Scientist: Our target is HlpB, a lipoprotein from Pasteurellaceae. The site is mostly helical, mixing hydrophobic side chains with many glutamines, and we start from an 86-residue minibinder.

Target sequence: MNKLIKFGAAALLAIFVTACGDKADPAADFKKLSDWSAAQQQSQLAFQTEFQKKVATQDPAQIEEALKDVNAKVAEIEKSLDALDIKSPEIKTLKDKMKSGLMLSNQLVADGLKIMQNPTDIEAQKVVQEKVEKVQQEMVELQKLQMELQQKYGAAK

Starting binder: SEAERRIRRIAESLAEFAIGQLKFLAKKTKDPELKKQLKKFVEEIKEELKTDDYVIVFMLVFFKIYYIIAFQAFVLANANPDDDNN

The predicted pose of the binder on its target:
Amino acid sequence: MNKLIKFGAAALLAIFVTACGDKADPAADFKKLSDWSAAQQQSQLAFQTEFQKKVATQDPAQIEEALKDVNAKVAEIEKSLDALDIKSPEIKTLKDKMKSGLMLSNQLVADGLKIMQNPTDIEAQKVVQEKVEKVQQEMVELQKLQMELQQKYGAAK
Amino acid sequence: SEAERRIRRIAESLAEFAIGQLKFLAKKTKDPELKKQLKKFVEEIKEELKTDDYVIVFMLVFFKIYYIIAFQAFVLANANPDDDNN
């Protein structure tokens, strides 16, 4: 009784915490990303509504504020993605590709503003064109990886 | 100007790509509310493409792409997972 009680309480907490913290579980890690993705939906839709209102004013001050809001939102989302404890290498690769796409898309917003301010700047146009092509390539690769991992580790098999 | 037409063509290319991705996701999901939302985004991009303001088109298309990247895993997983054994 005393040995079992002593080891039962402390050992259960240590084993539970250690097993949850140390083992890579790709299906659980994939679910963390899917749940994170689901949680973004309502926040992003509300943000899009406010962003569209500001852009629709066609007021340069409102548009500049909208761009600042996008930068802040992207930083918030990236931070919440980084906070996910992803241990599986395959799922880390998916997380990194999601992060890369988000960062590249945010850079594209900034470069689009530069083109608007200087529409005859050929070098800025080349930068935007290259990033559009890169975003397209990264999104195709991201989609392929997400579909592959959904097949391997998704609950819906 | 020719420079503005070039920029618009770049924005249109991104918009067409985003429409293709949104249509693909709408076809894959079995959730009728998600399907409706994705189709709404496609129609919003198409409506925005009718404007002469390429800056607005570019900004709104960017937001749809950002939404796709952040949300694609959920859309692709959101079906009837318990019944998908067939």

Colleague: All structures and binding effects here are computed predictions, not measurements. The binder's third helix supplies most of the interface, with its first helix alongside. Each variant is compared with the working design, the best so far.

Scientist: What does D53P+K64E do?

Colleague: Predicted affinity stays about level, so we keep the starting design. Loop residue 53 loses a faint contact with target Q58, while E64 in helix 3 hydrogen-bonds to target Q136 and rests against M139. The binder shifts, trading contacts elsewhere.

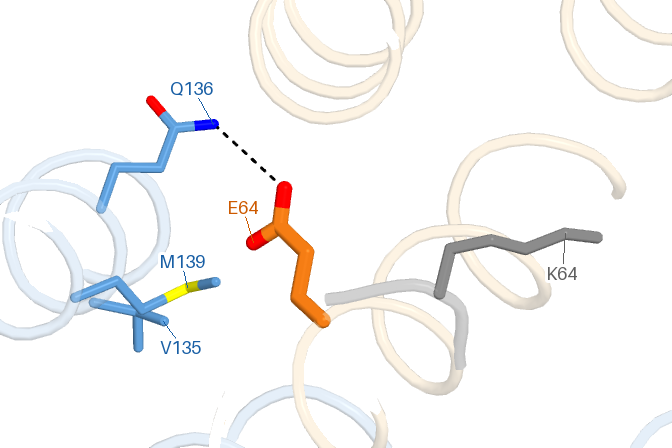
K64E near target Q136 and M139, with the old binder laid onto the new pose, the old side chain gray, the new orange and target residues blue. Each close-up shows one of several predicted models, with close polar atoms joined by dashes; only those that persist from model to model count as bonds in the text.

Scientist: And Q21E+Q72K?

Colleague: That variant is predicted to bind worse. These glutamines, in helices 1 and 3, both hydrogen-bond to target Q143, and neither charged replacement does, although K72 touches target Q143 and Q146. Neutral amides, which both donate and accept hydrogen bonds, probably suit this spot, but neither mutation can be blamed alone.

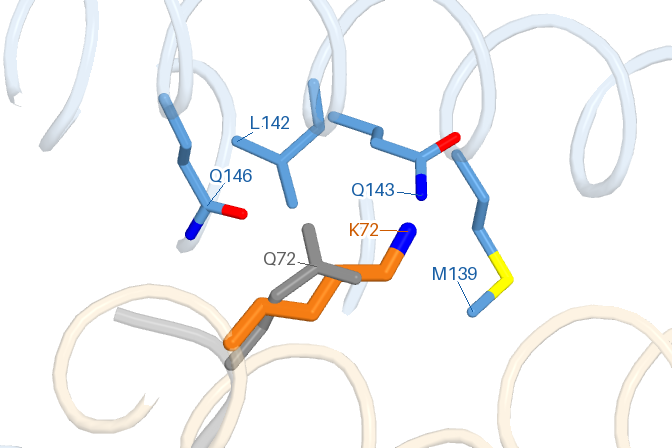
Q72K beside target Q143 and Q146.

Scientist: What about Y67H, in helix 3?

Colleague: The modelled interaction is about as strong. Tyrosine lies against target Q44 and L45, whereas the smaller histidine keeps only Q44, suggesting the leucine contact is dispensable.

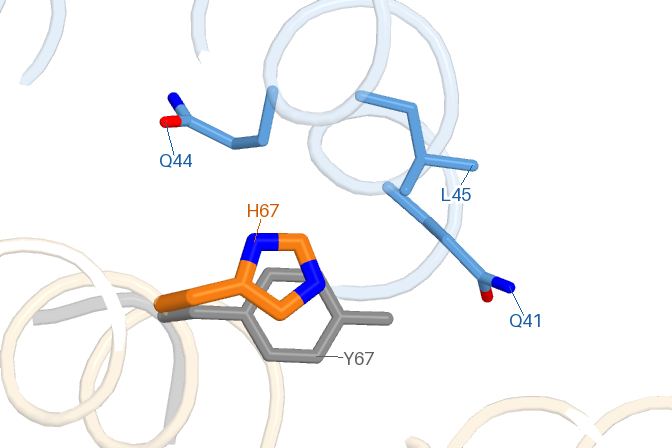
Y67H with target Q41, Q44 and L45.

Scientist: How does F17W+F74V fare?

Colleague: It is expected to reduce affinity. In helix 1, W17 keeps target Q136 and M139 but loses V140. In helix 3, V74 lets go of target S37 and A38, and the pose moves. Either the larger ring or the shorter side chain could be responsible.

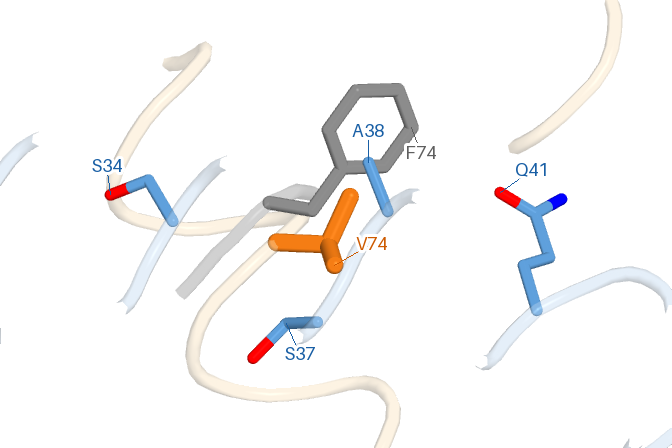
F74V near target S37 and A38.

Scientist: And F74I alone?

Colleague: Predicted binding is essentially unchanged. Isoleucine reaches target S37 and A38 as phenylalanine does, so a ring seems unnecessary.

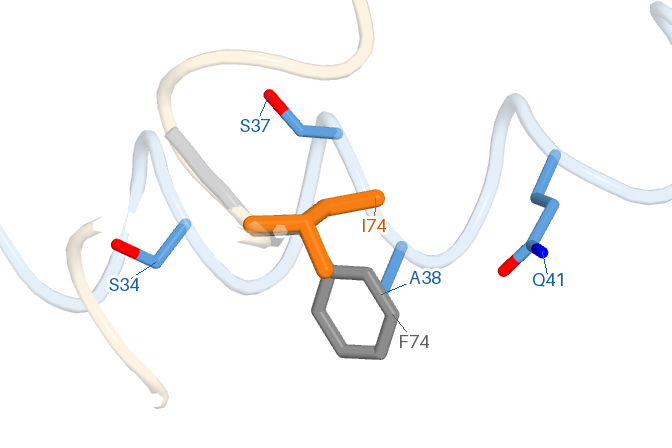
F74I beside target S37 and A38.

Scientist: What happens with F63S?

Colleague: The modelled interaction gets stronger, and this becomes the working design. Midway along helix 3, phenylalanine presses against target F47 and Q48, while serine touches F51. Binder Y66 now reaches target F47 and K73, so removing bulk may let that neighbouring ring settle in.

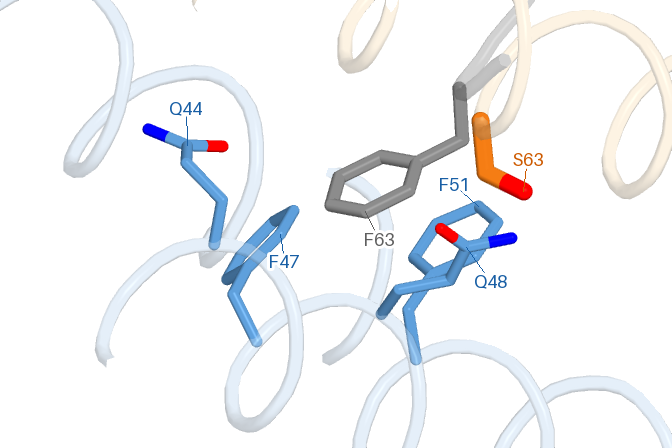
F63S among target F47, Q48 and F51.

Scientist: And F62A on top of that?

Colleague: It is predicted to bind far better, so we carry it forward too. Phenylalanine meets target S105 and V109, while alanine sits against L108 and V109. A methyl group probably lets the helices fit together more comfortably. Binder S13 also gains hydrogen bonds to target Q136.

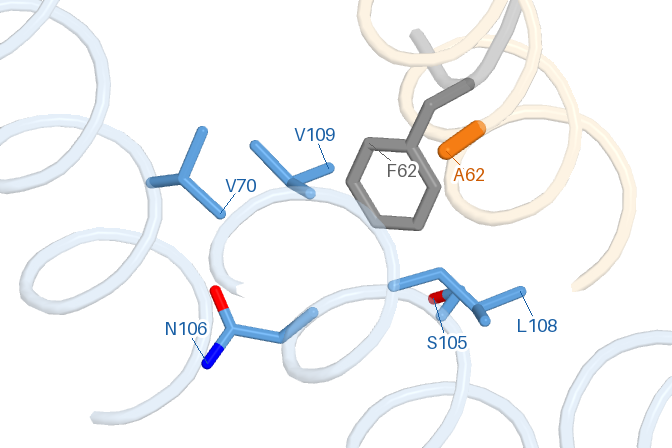
F62A facing target S105, L108 and V109.

Scientist: What does M59Y do?

Colleague: The modelled interaction gets weaker. This helix 3 methionine nestles against target I63, G112 and L113. Tyrosine keeps those, adds target L67, V109 and M116, and hydrogen-bonds to the target backbone. Those gains don't explain the result, but binder V55 and I56 lose contacts, so the rigid ring may displace its neighbours.

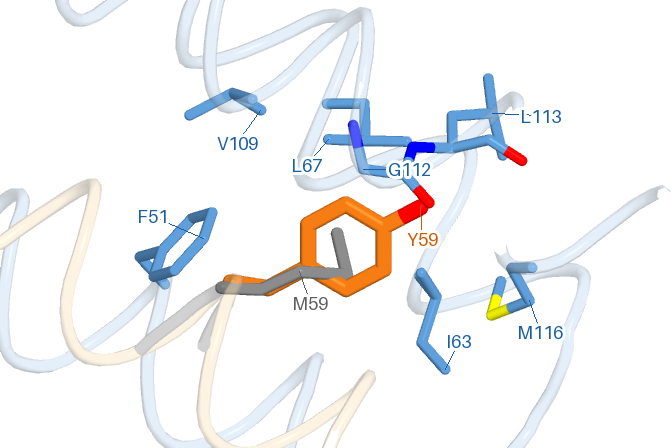
M59Y among target I63, G112, L113 and M116.

Scientist: How about N78H?

Colleague: Expected affinity barely moves. Neither residue, far along helix 3, makes lasting contact with the target.

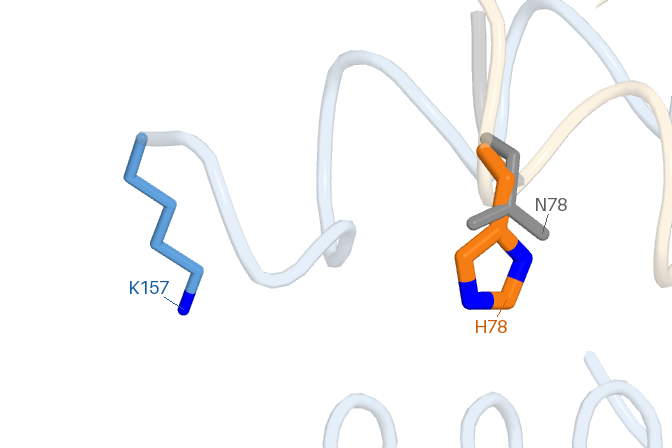
N78H with target K157.

Scientist: And F24T, in helix 1?

Colleague: It is predicted to bind about equally well. Phenylalanine covers target Q143 and M147, while threonine only grazes Q143, so that packing appears to contribute little.

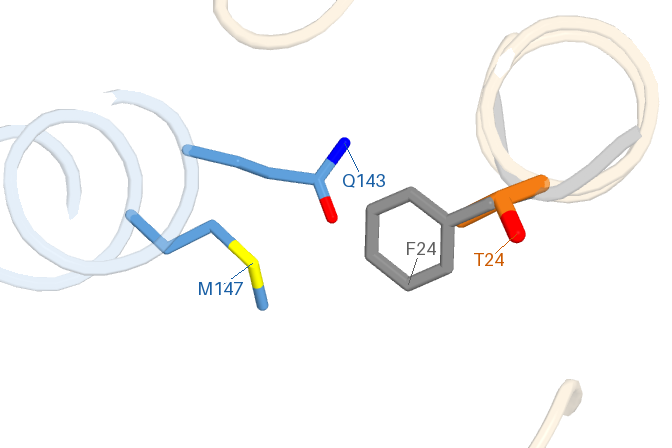
F24T near target Q143 and M147.

Scientist: What comes of I65V?

Colleague: There is no appreciable change in predicted affinity. One carbon shorter, this helix 3 side chain loses target S105 but retains its hydrophobic contact with M139.

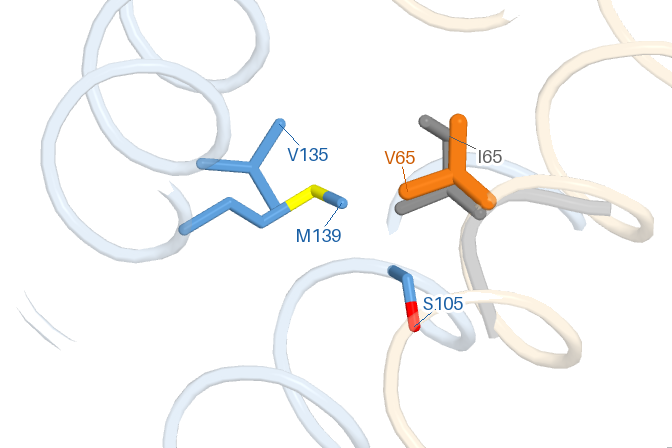
I65V with target S105 and M139.

Scientist: And S13F?

Colleague: Modelled binding stays similar. This helix 1 position exchanges hydrogen bonds to target Q136 for packing against V132 and Q136, perhaps an even trade.

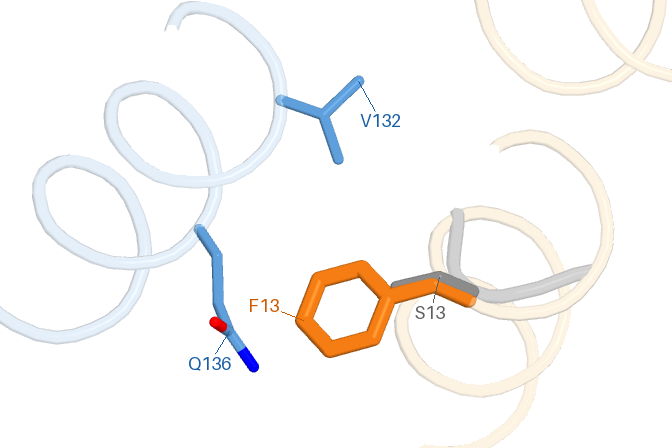
S13F beside target V132 and Q136.

Scientist: What about F17N+E48K?

Colleague: The pair is expected to reduce affinity. Polar N17 keeps target Q136 but gives up the hydrophobic M139 and V140. In helix 2, K48 loses glutamate's hydrogen bond to target Q52. Other variants shed that bond without penalty, which points toward position 17, though the mutation isn't isolated.

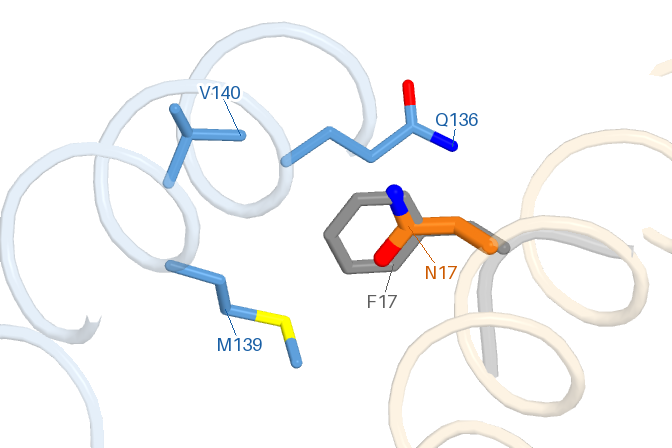
F17N facing target Q136, M139 and V140.

Scientist: How does M59L compare?

Colleague: Predicted affinity holds steady. Leucine keeps target G112 and swaps target I63 and L113 for target V55 and V109. This hydrophobic patch seems to accept an aliphatic side chain near methionine's size more readily than tyrosine.

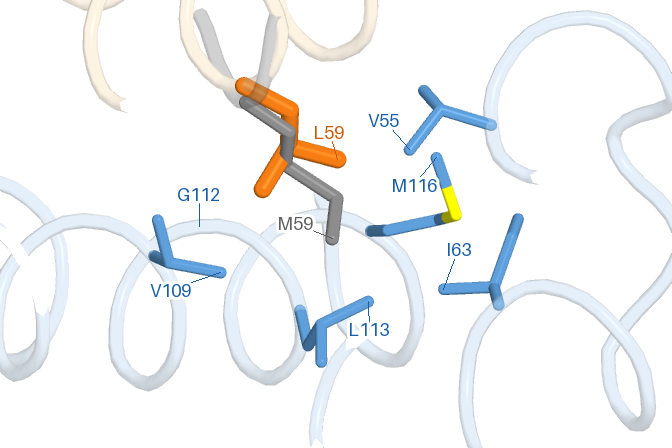
M59L among target V55, V109 and G112.

Scientist: And A3V?

Colleague: It makes little difference to modelled binding. At the start of helix 1, alanine only brushes the target, while valine rests on target T120 and I122. These contacts may be too peripheral to matter.

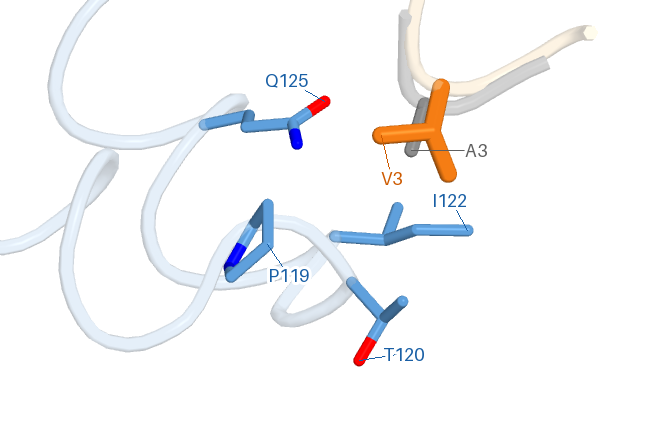
A3V near target T120 and I122.

Scientist: What does F74L do?

Colleague: Expected affinity is much the same. Leucine preserves the backbone hydrogen bond to target S37 and the packing against S37 and A38, and adds target Q41. Like isoleucine, it seems long enough to replace the ring.

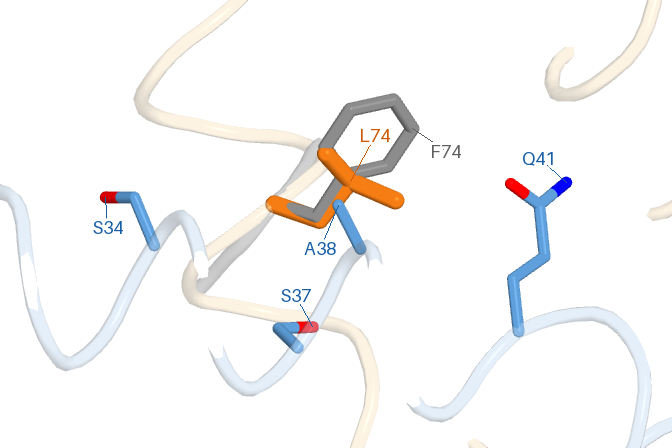
F74L with target S37, A38 and Q41.

Scientist: And I69Y?

Colleague: It is predicted to bind comparably, so the working design still carries just F63S+F62A. In helix 3, tyrosine keeps target G101, L102 and M139, trades M98 for L142, and hydrogen-bonds to the backbone of target V135 and M139. Binder S13 loses its bonds to target Q136, possibly offsetting the gain.

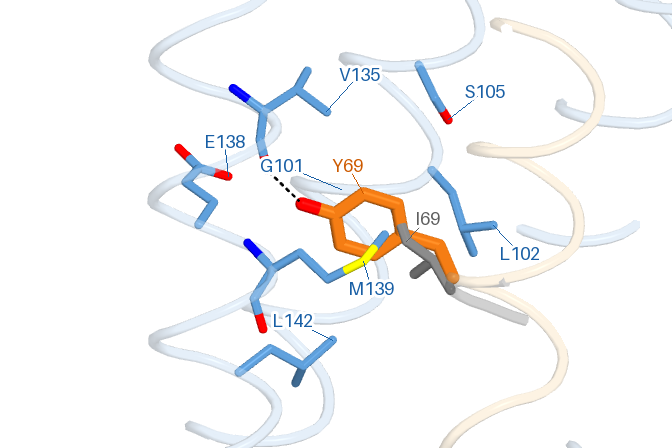
I69Y among target L102, V135, M139 and L142.

Scientist: What about S63A+F71I?

Colleague: This pair is expected to enhance affinity, and both mutations are kept. Alanine still touches target F51, with a backbone hydrogen bond to target Q48 in place of serine's bond. Further along helix 3, I71 retains phenylalanine's backbone bond to target S37 and its contact with Q41. Such similar contacts don't explain the gain. Alanine's preference for helices may help, but neither mutation can take sole credit.

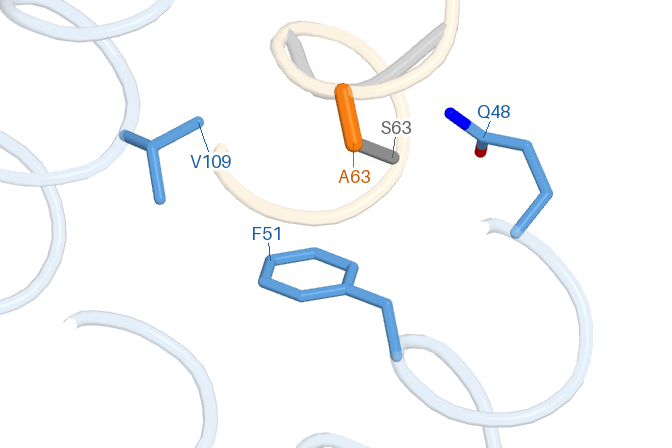
S63A beside target Q48 and F51.

Scientist: Which design is best overall?

Colleague: The one with F62A+S63A+F71I added after F63S, which amounts to F62A+F63A+F71I from the start. It is predicted to bind far better than the starting binder, and its interface is modelled with confidence.

Final binder: SEAERRIRRIAESLAEFAIGQLKFLAKKTKDPELKKQLKKFVEEIKEELKTDDYVIVFMLVAAKIYYIIAIQAFVLANANPDDDNN

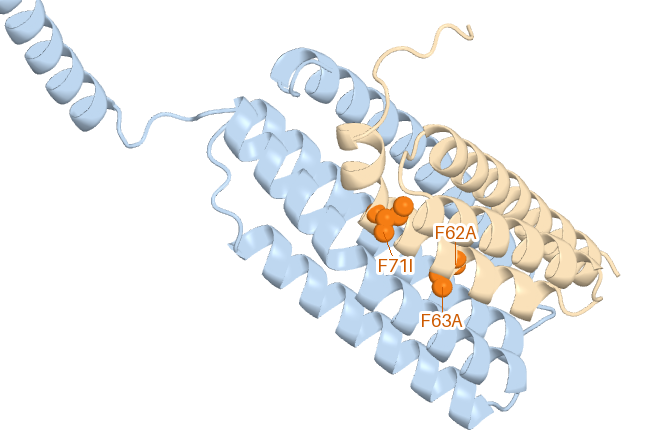
The whole final complex, with the target pale blue, the binder pale orange and side chains that differ from the start as orange spheres.

Scientist: So what does this target want from a binder?

Colleague: The predictions favor a closely fitting third helix with small residues at binder positions 62 and 63, facing target L108, V109 and F51. Alanine suits 62, and serine or alanine suits 63. Around them, binder F58, L60, I65, Y66 and I69 supply hydrophobic packing, with methionine or leucine at 59 and phenylalanine, isoleucine or leucine at 74. Isoleucine at 71 is supported only alongside A63.

They also favor keeping binder F17 against target M139 and V140, and binder Q21 and Q72 bonded to target Q143, though that evidence comes from paired mutations. They argue against phenylalanine at 62 or 63, tyrosine at 59, and replacing both glutamines with charged residues. Extra contacts alone, especially at the edges, are a poor guide to predicted affinity.